# Designing a minibinder for an acyl carrier protein

The target is an acyl carrier protein from Planctomycetota: MVNLLAAKQEILEWVAGALKVSPEEVDLNKPLPELGLDSLDAVHLLATIESTIRMELPETVVQRVTSLNDIFEMMAQRLAAA

The starting binder has 92 residues: PPPVPPKFLRDLARVFDRQQRRLFPGNPLEFEIRALPSADPNIVRLQVTFIMRGRREQTVESRIPQEEFDELTPQQASLRLRFLVLRALNRQ

The predicted pose of the binder on its target:
């Protein structure tokens, strides 16, 4: 069973590393492009999420302007439906 | 059902190549992007056949509703295809 809290922390740490800031400095409600993540980072992030929760996400996810909290909500929904 | 415009495919291949080289620095893909015939006229089928050095040839496909495709740029299509390619590579 995937631990949602641990998965969220892992993803937050990945994003913080990509942005070269501490996890506490990441605005969870700011859309990813406004944080400074480009489309390459978005592809890597979404692939990392799939590996972490061991589930495929719809490919359309890459095209939405989203925040980390939006992504966390999507992860929770996908895990609950599983 | 209208075919995928040849200009769209050329622009898509150009964008995909530029961006995949950033995604896989030092080991870029050899690839071909094709629009496949679809039995369902409301579905556009875009296929990437690709080879990364040291790996087997692989194929991925994006199935896109026609109404969504009509609003899709080559940049957005490239993003979808690169995600599917990375997913496929991570499964090996």
């Amino acid at each position: 069973m995937v631990n949602l809290l641990a998965a969220k922390q892992e993803i937050l740490e990945w994003v913080a590393g990509a942005l070269k800031v501490s996890p506490e400095e990441v605005d969870l409600n700011k859309p990813l492009p406004e944080l400074g993540l480009d489309s390459l980072d978005a592809v890597h992030l979404l692939a990392t999420i799939e590996s972490t929760i061991r589930m495929e996400l719809p490919e359309t996810v890459v095209q939405r302007v989203t925040s980390l909290n939006d992504i966390f909500e999507m992860m929770a929904q996908r895990l609950a439906a599983a | 059902p209208p075919p995928v415009p040849p200009k769209f495919l050329r622009d898509l291949a150009r964008v995909f190549d530029r961006q995949q080289r950033r995604l896989f620095p030092g080991n870029p893909l050899e690839f071909e992007i094709r629009a496949l015939p679809s039995a369902d006229p409301n579905i556009v089928r875009l296929q990437v056949t690709f080879i990364m050095r040291g790996r087997r040839e692989q194929t991925v496909e994006s199935r896109i509703p026609q109404e969504e495709f009509d609003e899709l740029t080559p940049q957005q299509a490239s993003l979808r295809l690169r995600f599917l390619v990375l997913r496929a590579l991570n499964r090996q």

The site is a mostly helical surface spanning the target's Asp38 to Ser51 and Glu56 to Gln63, where acidic and hydrophobic side chains lie close together. The binder meets it with helices 1 and 3 and one strand.

Every structure and binding effect here is a computed prediction, not a measurement. Each candidate makes one replacement in the working design, the best binder so far.

## Along helix 3

Problem: Is binding better after L79F, or not?

Solution: Not. It is predicted to be worse. The binder's Leu79 rests against the target's Val62, and the phenylalanine candidate has no dependable docked structure. The ring may be too bulky here.

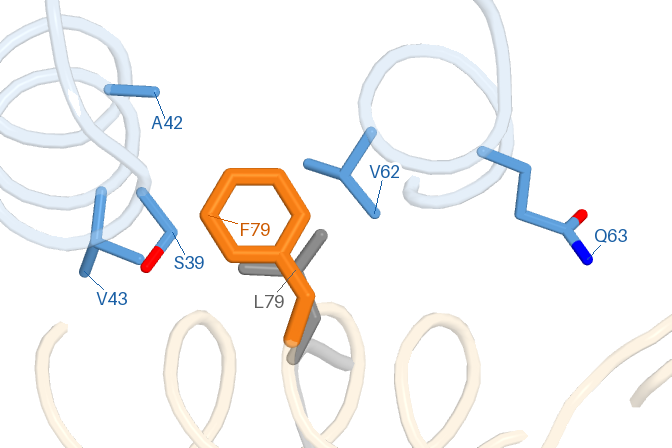
L79F near the target's Ser39, Val43 and Val62, with the old side chain gray, the new one orange and target residues blue. Here and below, any dashes link polar atoms that lie close in one sampled model; some don't hold up in repeat predictions, and the text doesn't count them.

Problem: Which binds more strongly, R80Y or the working design?

Solution: The working design, by prediction. Its Arg80 lies against the target's Glu59 and Gln63, forming a salt bridge with the first and a hydrogen bond with the second. Tyrosine lacks the charge for that bridge, and the candidate's placement is uncertain.

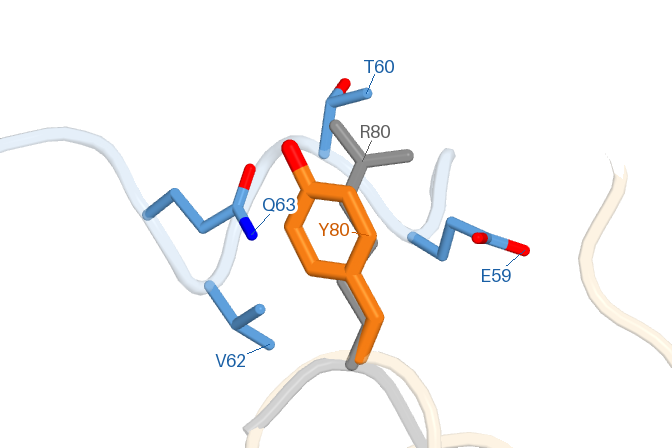
R80Y overlaid on the earlier pose, near the target's Glu59 and Gln63.

Problem: Does F83I bind the target more tightly than the working design does?

Solution: No, less tightly, the prediction says. The binder's Phe83 covers the target's Leu46, Glu50, Glu59 and Val62. Isoleucine is hydrophobic too, but probably too small to span them, and no reliable complex emerges.

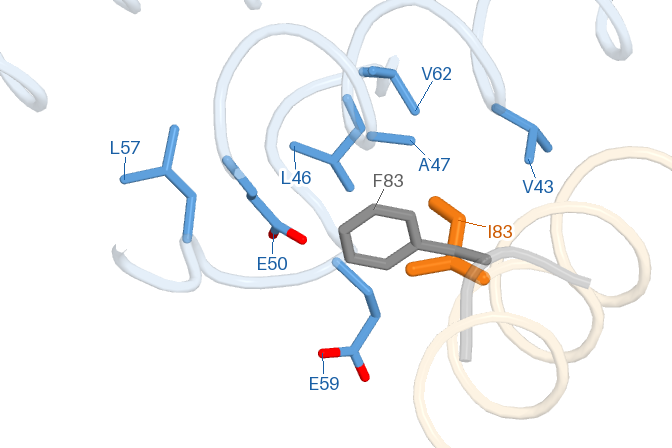
F83I among the target's Leu46, Glu50, Glu59 and Val62.

Problem: How does R91M affect binding?

Solution: Negatively, according to the model. The binder's Arg91 forms a salt bridge with Glu56 in a target loop. Methionine is long but neutral, which may explain why this candidate finds no clear position.

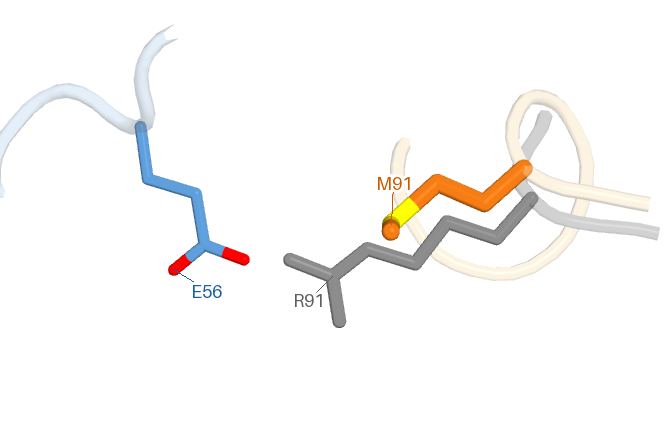
R91M overlaid on the earlier pose, beside the target's Glu56.

Problem: Does R80K improve binding?

Solution: No, predicted binding is worse, and the docking is unreliable. Lysine keeps the positive charge facing the target's Glu59. Since tyrosine also loses, the position seems to need arginine's reach and its flat, charged tip, which can donate several hydrogen bonds.

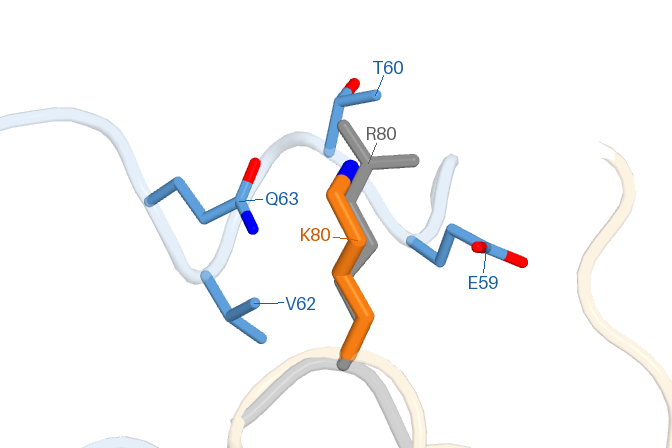
R80K overlaid on the earlier pose, near the target's Glu59 and Gln63.

Problem: Rank L79V against the working design: which binds more strongly?

Solution: The working design is predicted to, and the candidate cannot be placed with confidence. Valine may fall short of the target's Val62, which leucine reaches. It also branches right next to the backbone, a shape that helices accommodate poorly.

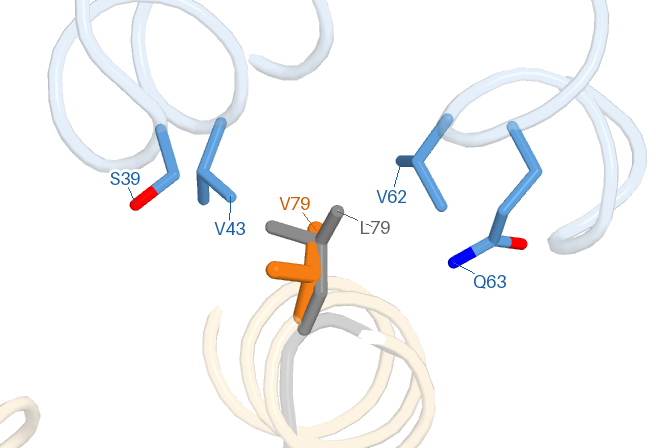
L79V near the target's Ser39, Val43 and Val62.

Problem: Does Q76E make for tighter binding?

Solution: No, looser binding is expected, with no settled pose. The binder's Gln76 has a backbone hydrogen bond with the target's Gln63. Glutamate is similar in shape, so the likelier trouble is its negative charge near an acidic surface.

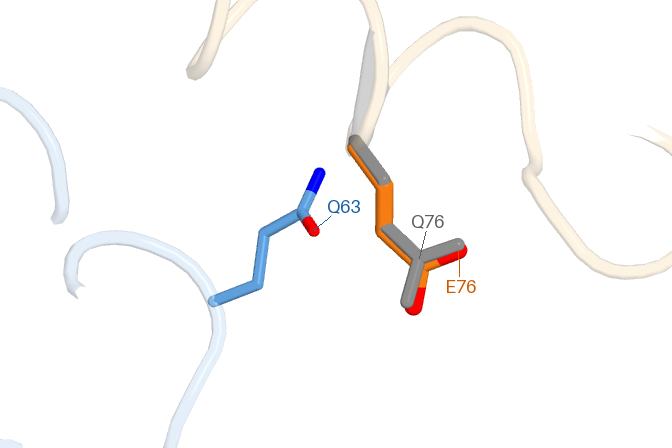
Q76E overlaid on the earlier pose, beside the target's Gln63.

## A loop and strand 2

Problem: What is the impact of L72K on binding?

Solution: Negative, in the prediction. Leu72, in a binder loop, only grazes the target's Gln63, and the lysine candidate gives no trustworthy complex. So faint a contact does not explain the loss.

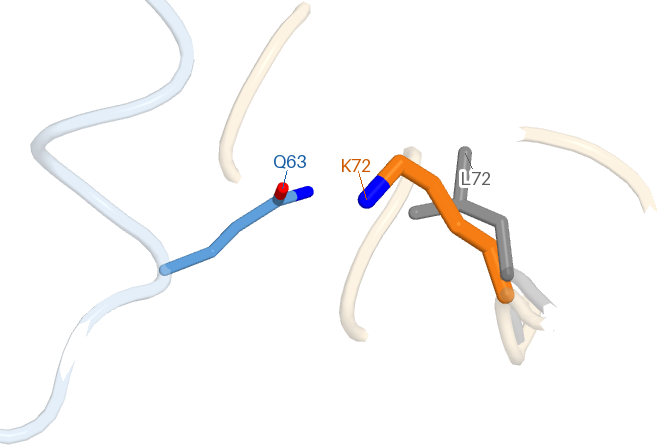
L72K overlaid on the earlier pose, beside the target's Gln63.

Problem: Is binding better after I51R, or not?

Solution: Yes, predicted binding is far better, and this becomes the working design. Neither isoleucine nor arginine at this strand 2 position keeps steady contact with the target.

The interface changes elsewhere. The binder's Gln19 now packs against the target's Leu40, its Arg22 gains a salt bridge with Asp41, and its Leu79 trades Val62 for Val43. The effect seems indirect, perhaps working through the binder's shape or overall charge, but the contacts do not reveal the cause.

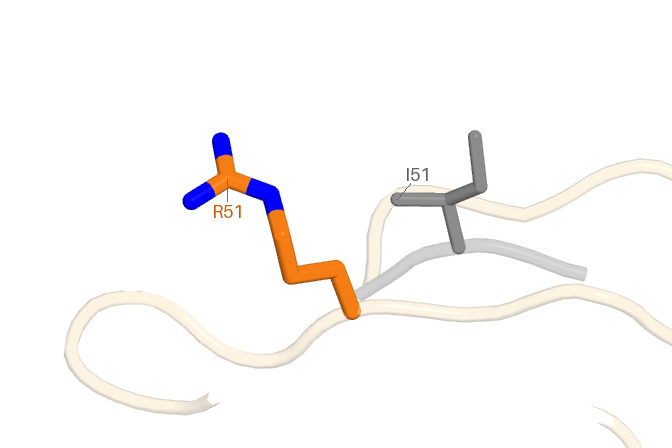
I51R, with no target residue close enough to be drawn.

## Helices 1 and 3

Problem: Which binds more strongly, N90W or the working design, now carrying Arg51?

Solution: The working design, by a large predicted margin. Its Asn90, on helix 3, hydrogen-bonds to the backbone of the target's Ala47. Tryptophan is probably too large for such a close approach, and no convincing pose is found.

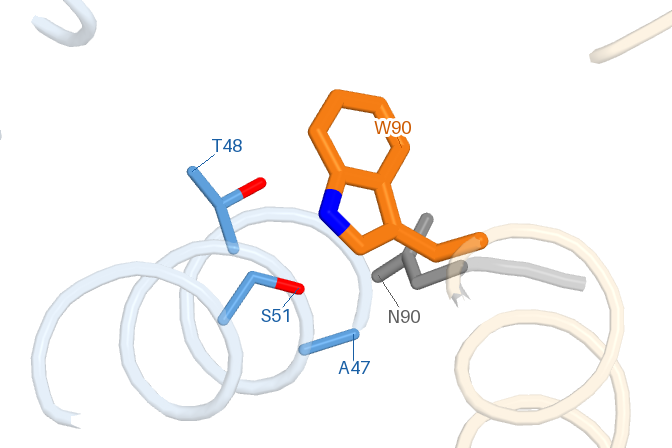
N90W overlaid on the earlier pose, near the target's Ala47, Thr48 and Ser51.

Problem: Does R82M bind more tightly than the working design does?

Solution: Yes, it is predicted to, and Met82 joins Arg51 in the working design. Arg82, on helix 3, packs against the target's Val43, whereas methionine only brushes Val43 and Leu40. Extra packing therefore does not explain the gain. A neutral side chain may simply suit this hydrophobic patch better than a charged one.

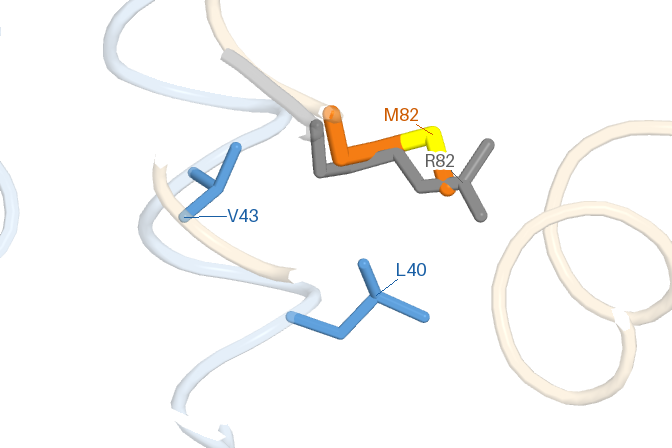
R82M beside the target's Leu40 and Val43.

Problem: How would you describe the effect of Q19G on binding?

Solution: Negligible, by prediction, so Gln19 stays. On helix 1, glutamine leans on the target's Leu40, while glycine hardly reaches it. The binder's Met82 now packs against the target's Val43, so either that compensates or the glutamine contact contributes little.

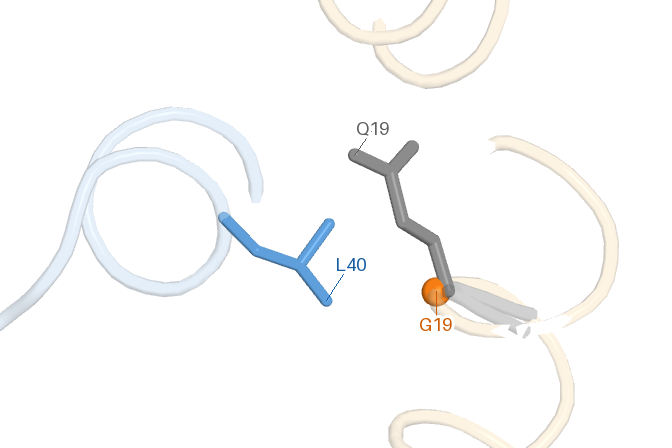
Q19G beside the target's Leu40.

Problem: Is binding better after L79I?

Solution: No, it is computed to be worse. The binder's Leu79 now sits against the target's Ser39, Leu40 and Val43, and isoleucine meets the same residues. The contacts leave the loss unexplained, though isoleucine shares valine's branching next to the backbone.

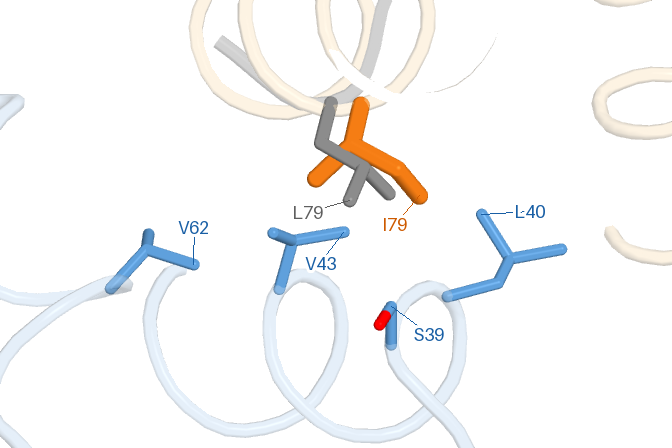
L79I near the target's Ser39, Leu40 and Val43.

Problem: Rank R87A against the working design: which is the stronger binder?

Solution: The working design is predicted to be far stronger. Its Arg87, on helix 3, forms salt bridges with the target's Glu50 and Glu56, packs against Glu56 and hydrogen-bonds to the backbone of Leu57. Alanine's methyl group cannot supply that network, and the candidate's position becomes uncertain.

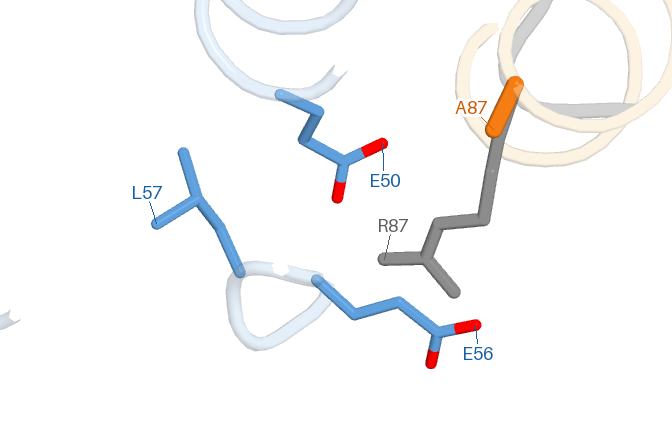
R87A overlaid on the earlier pose, near the target's Glu50, Glu56 and Leu57.

Problem: Does L79N bind more tightly than the working design does?

Solution: No, about as tightly in the model, so Leu79 stays. Asparagine keeps only the contact with the target's Val43. Elsewhere in the binder, Gln75 gains a hydrogen bond to the target's Ser39, and Met82 packs against Val43 while Phe83 loses touch with it.

Shape may matter more than hydrophobicity here, since asparagine resembles leucine in outline, unlike phenylalanine, valine or isoleucine. However, phenylalanine and valine were tested only on the starting design.

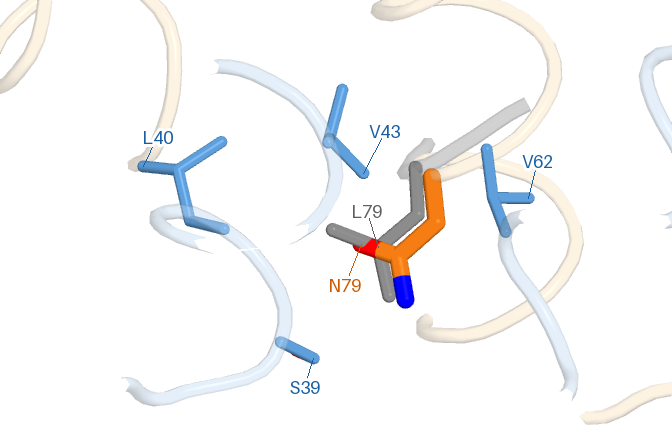
L79N near the target's Ser39, Leu40 and Val43.

Problem: What does R87N do to binding?

Solution: It does great harm, by prediction, and leaves no credible docked structure. Asparagine can form hydrogen bonds, but it is short and neutral. Together with alanine, it suggests that bridging the target's Glu50 and Glu56 takes a long, positive side chain.

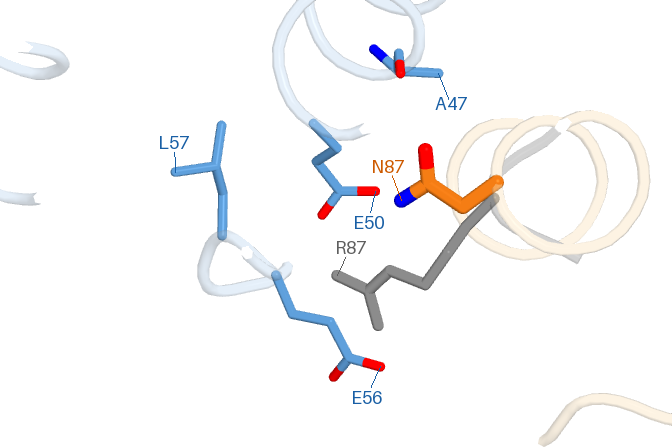
R87N overlaid on the earlier pose, near the target's Glu50, Glu56 and Leu57.

## The whole interface

The best design carries I51R and R82M. It has a confidently modelled interface and is predicted to bind far better than the start.

Its sequence is: PPPVPPKFLRDLARVFDRQQRRLFPGNPLEFEIRALPSADPNIVRLQVTFRMRGRREQTVESRIPQEEFDELTPQQASLRLMFLVLRALNRQ

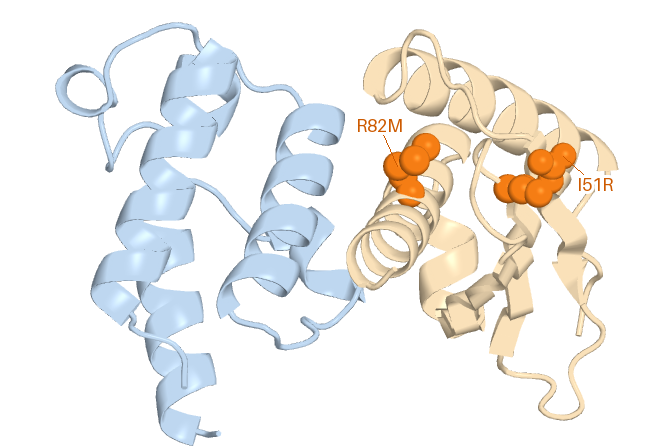
The final complex, with the target pale blue, the binder pale orange and the side chains changed from the start as orange spheres.

The predictions favor a binder whose helix 3 presents arginines to the target's glutamates: Arg87 to Glu50 and Glu56, Arg91 to Glu56, and Arg80 to Glu59. On helix 1, Arg22 pairs with the target's Asp38 and Asp41, though it was never varied.

They also favor a broad aromatic side chain at binder position 83, over the target's Leu46 and Val62, and a compact polar one at 90, against the Ala47 backbone. Around the target's Leu40 and Val43, methionine is preferred to arginine at 82, and leucine or asparagine suits 79. The binder's Leu23 and Leu86 pack here too, but are untested. Away from the contact surface, arginine is strongly favored over isoleucine at 51.

The predictions argue against replacing the helix 3 arginines that pair with glutamates, even with lysine at 80. They also disfavor glutamate at 76, lysine at 72, bulky rings at 79 or 90, and branching next to the backbone at 79.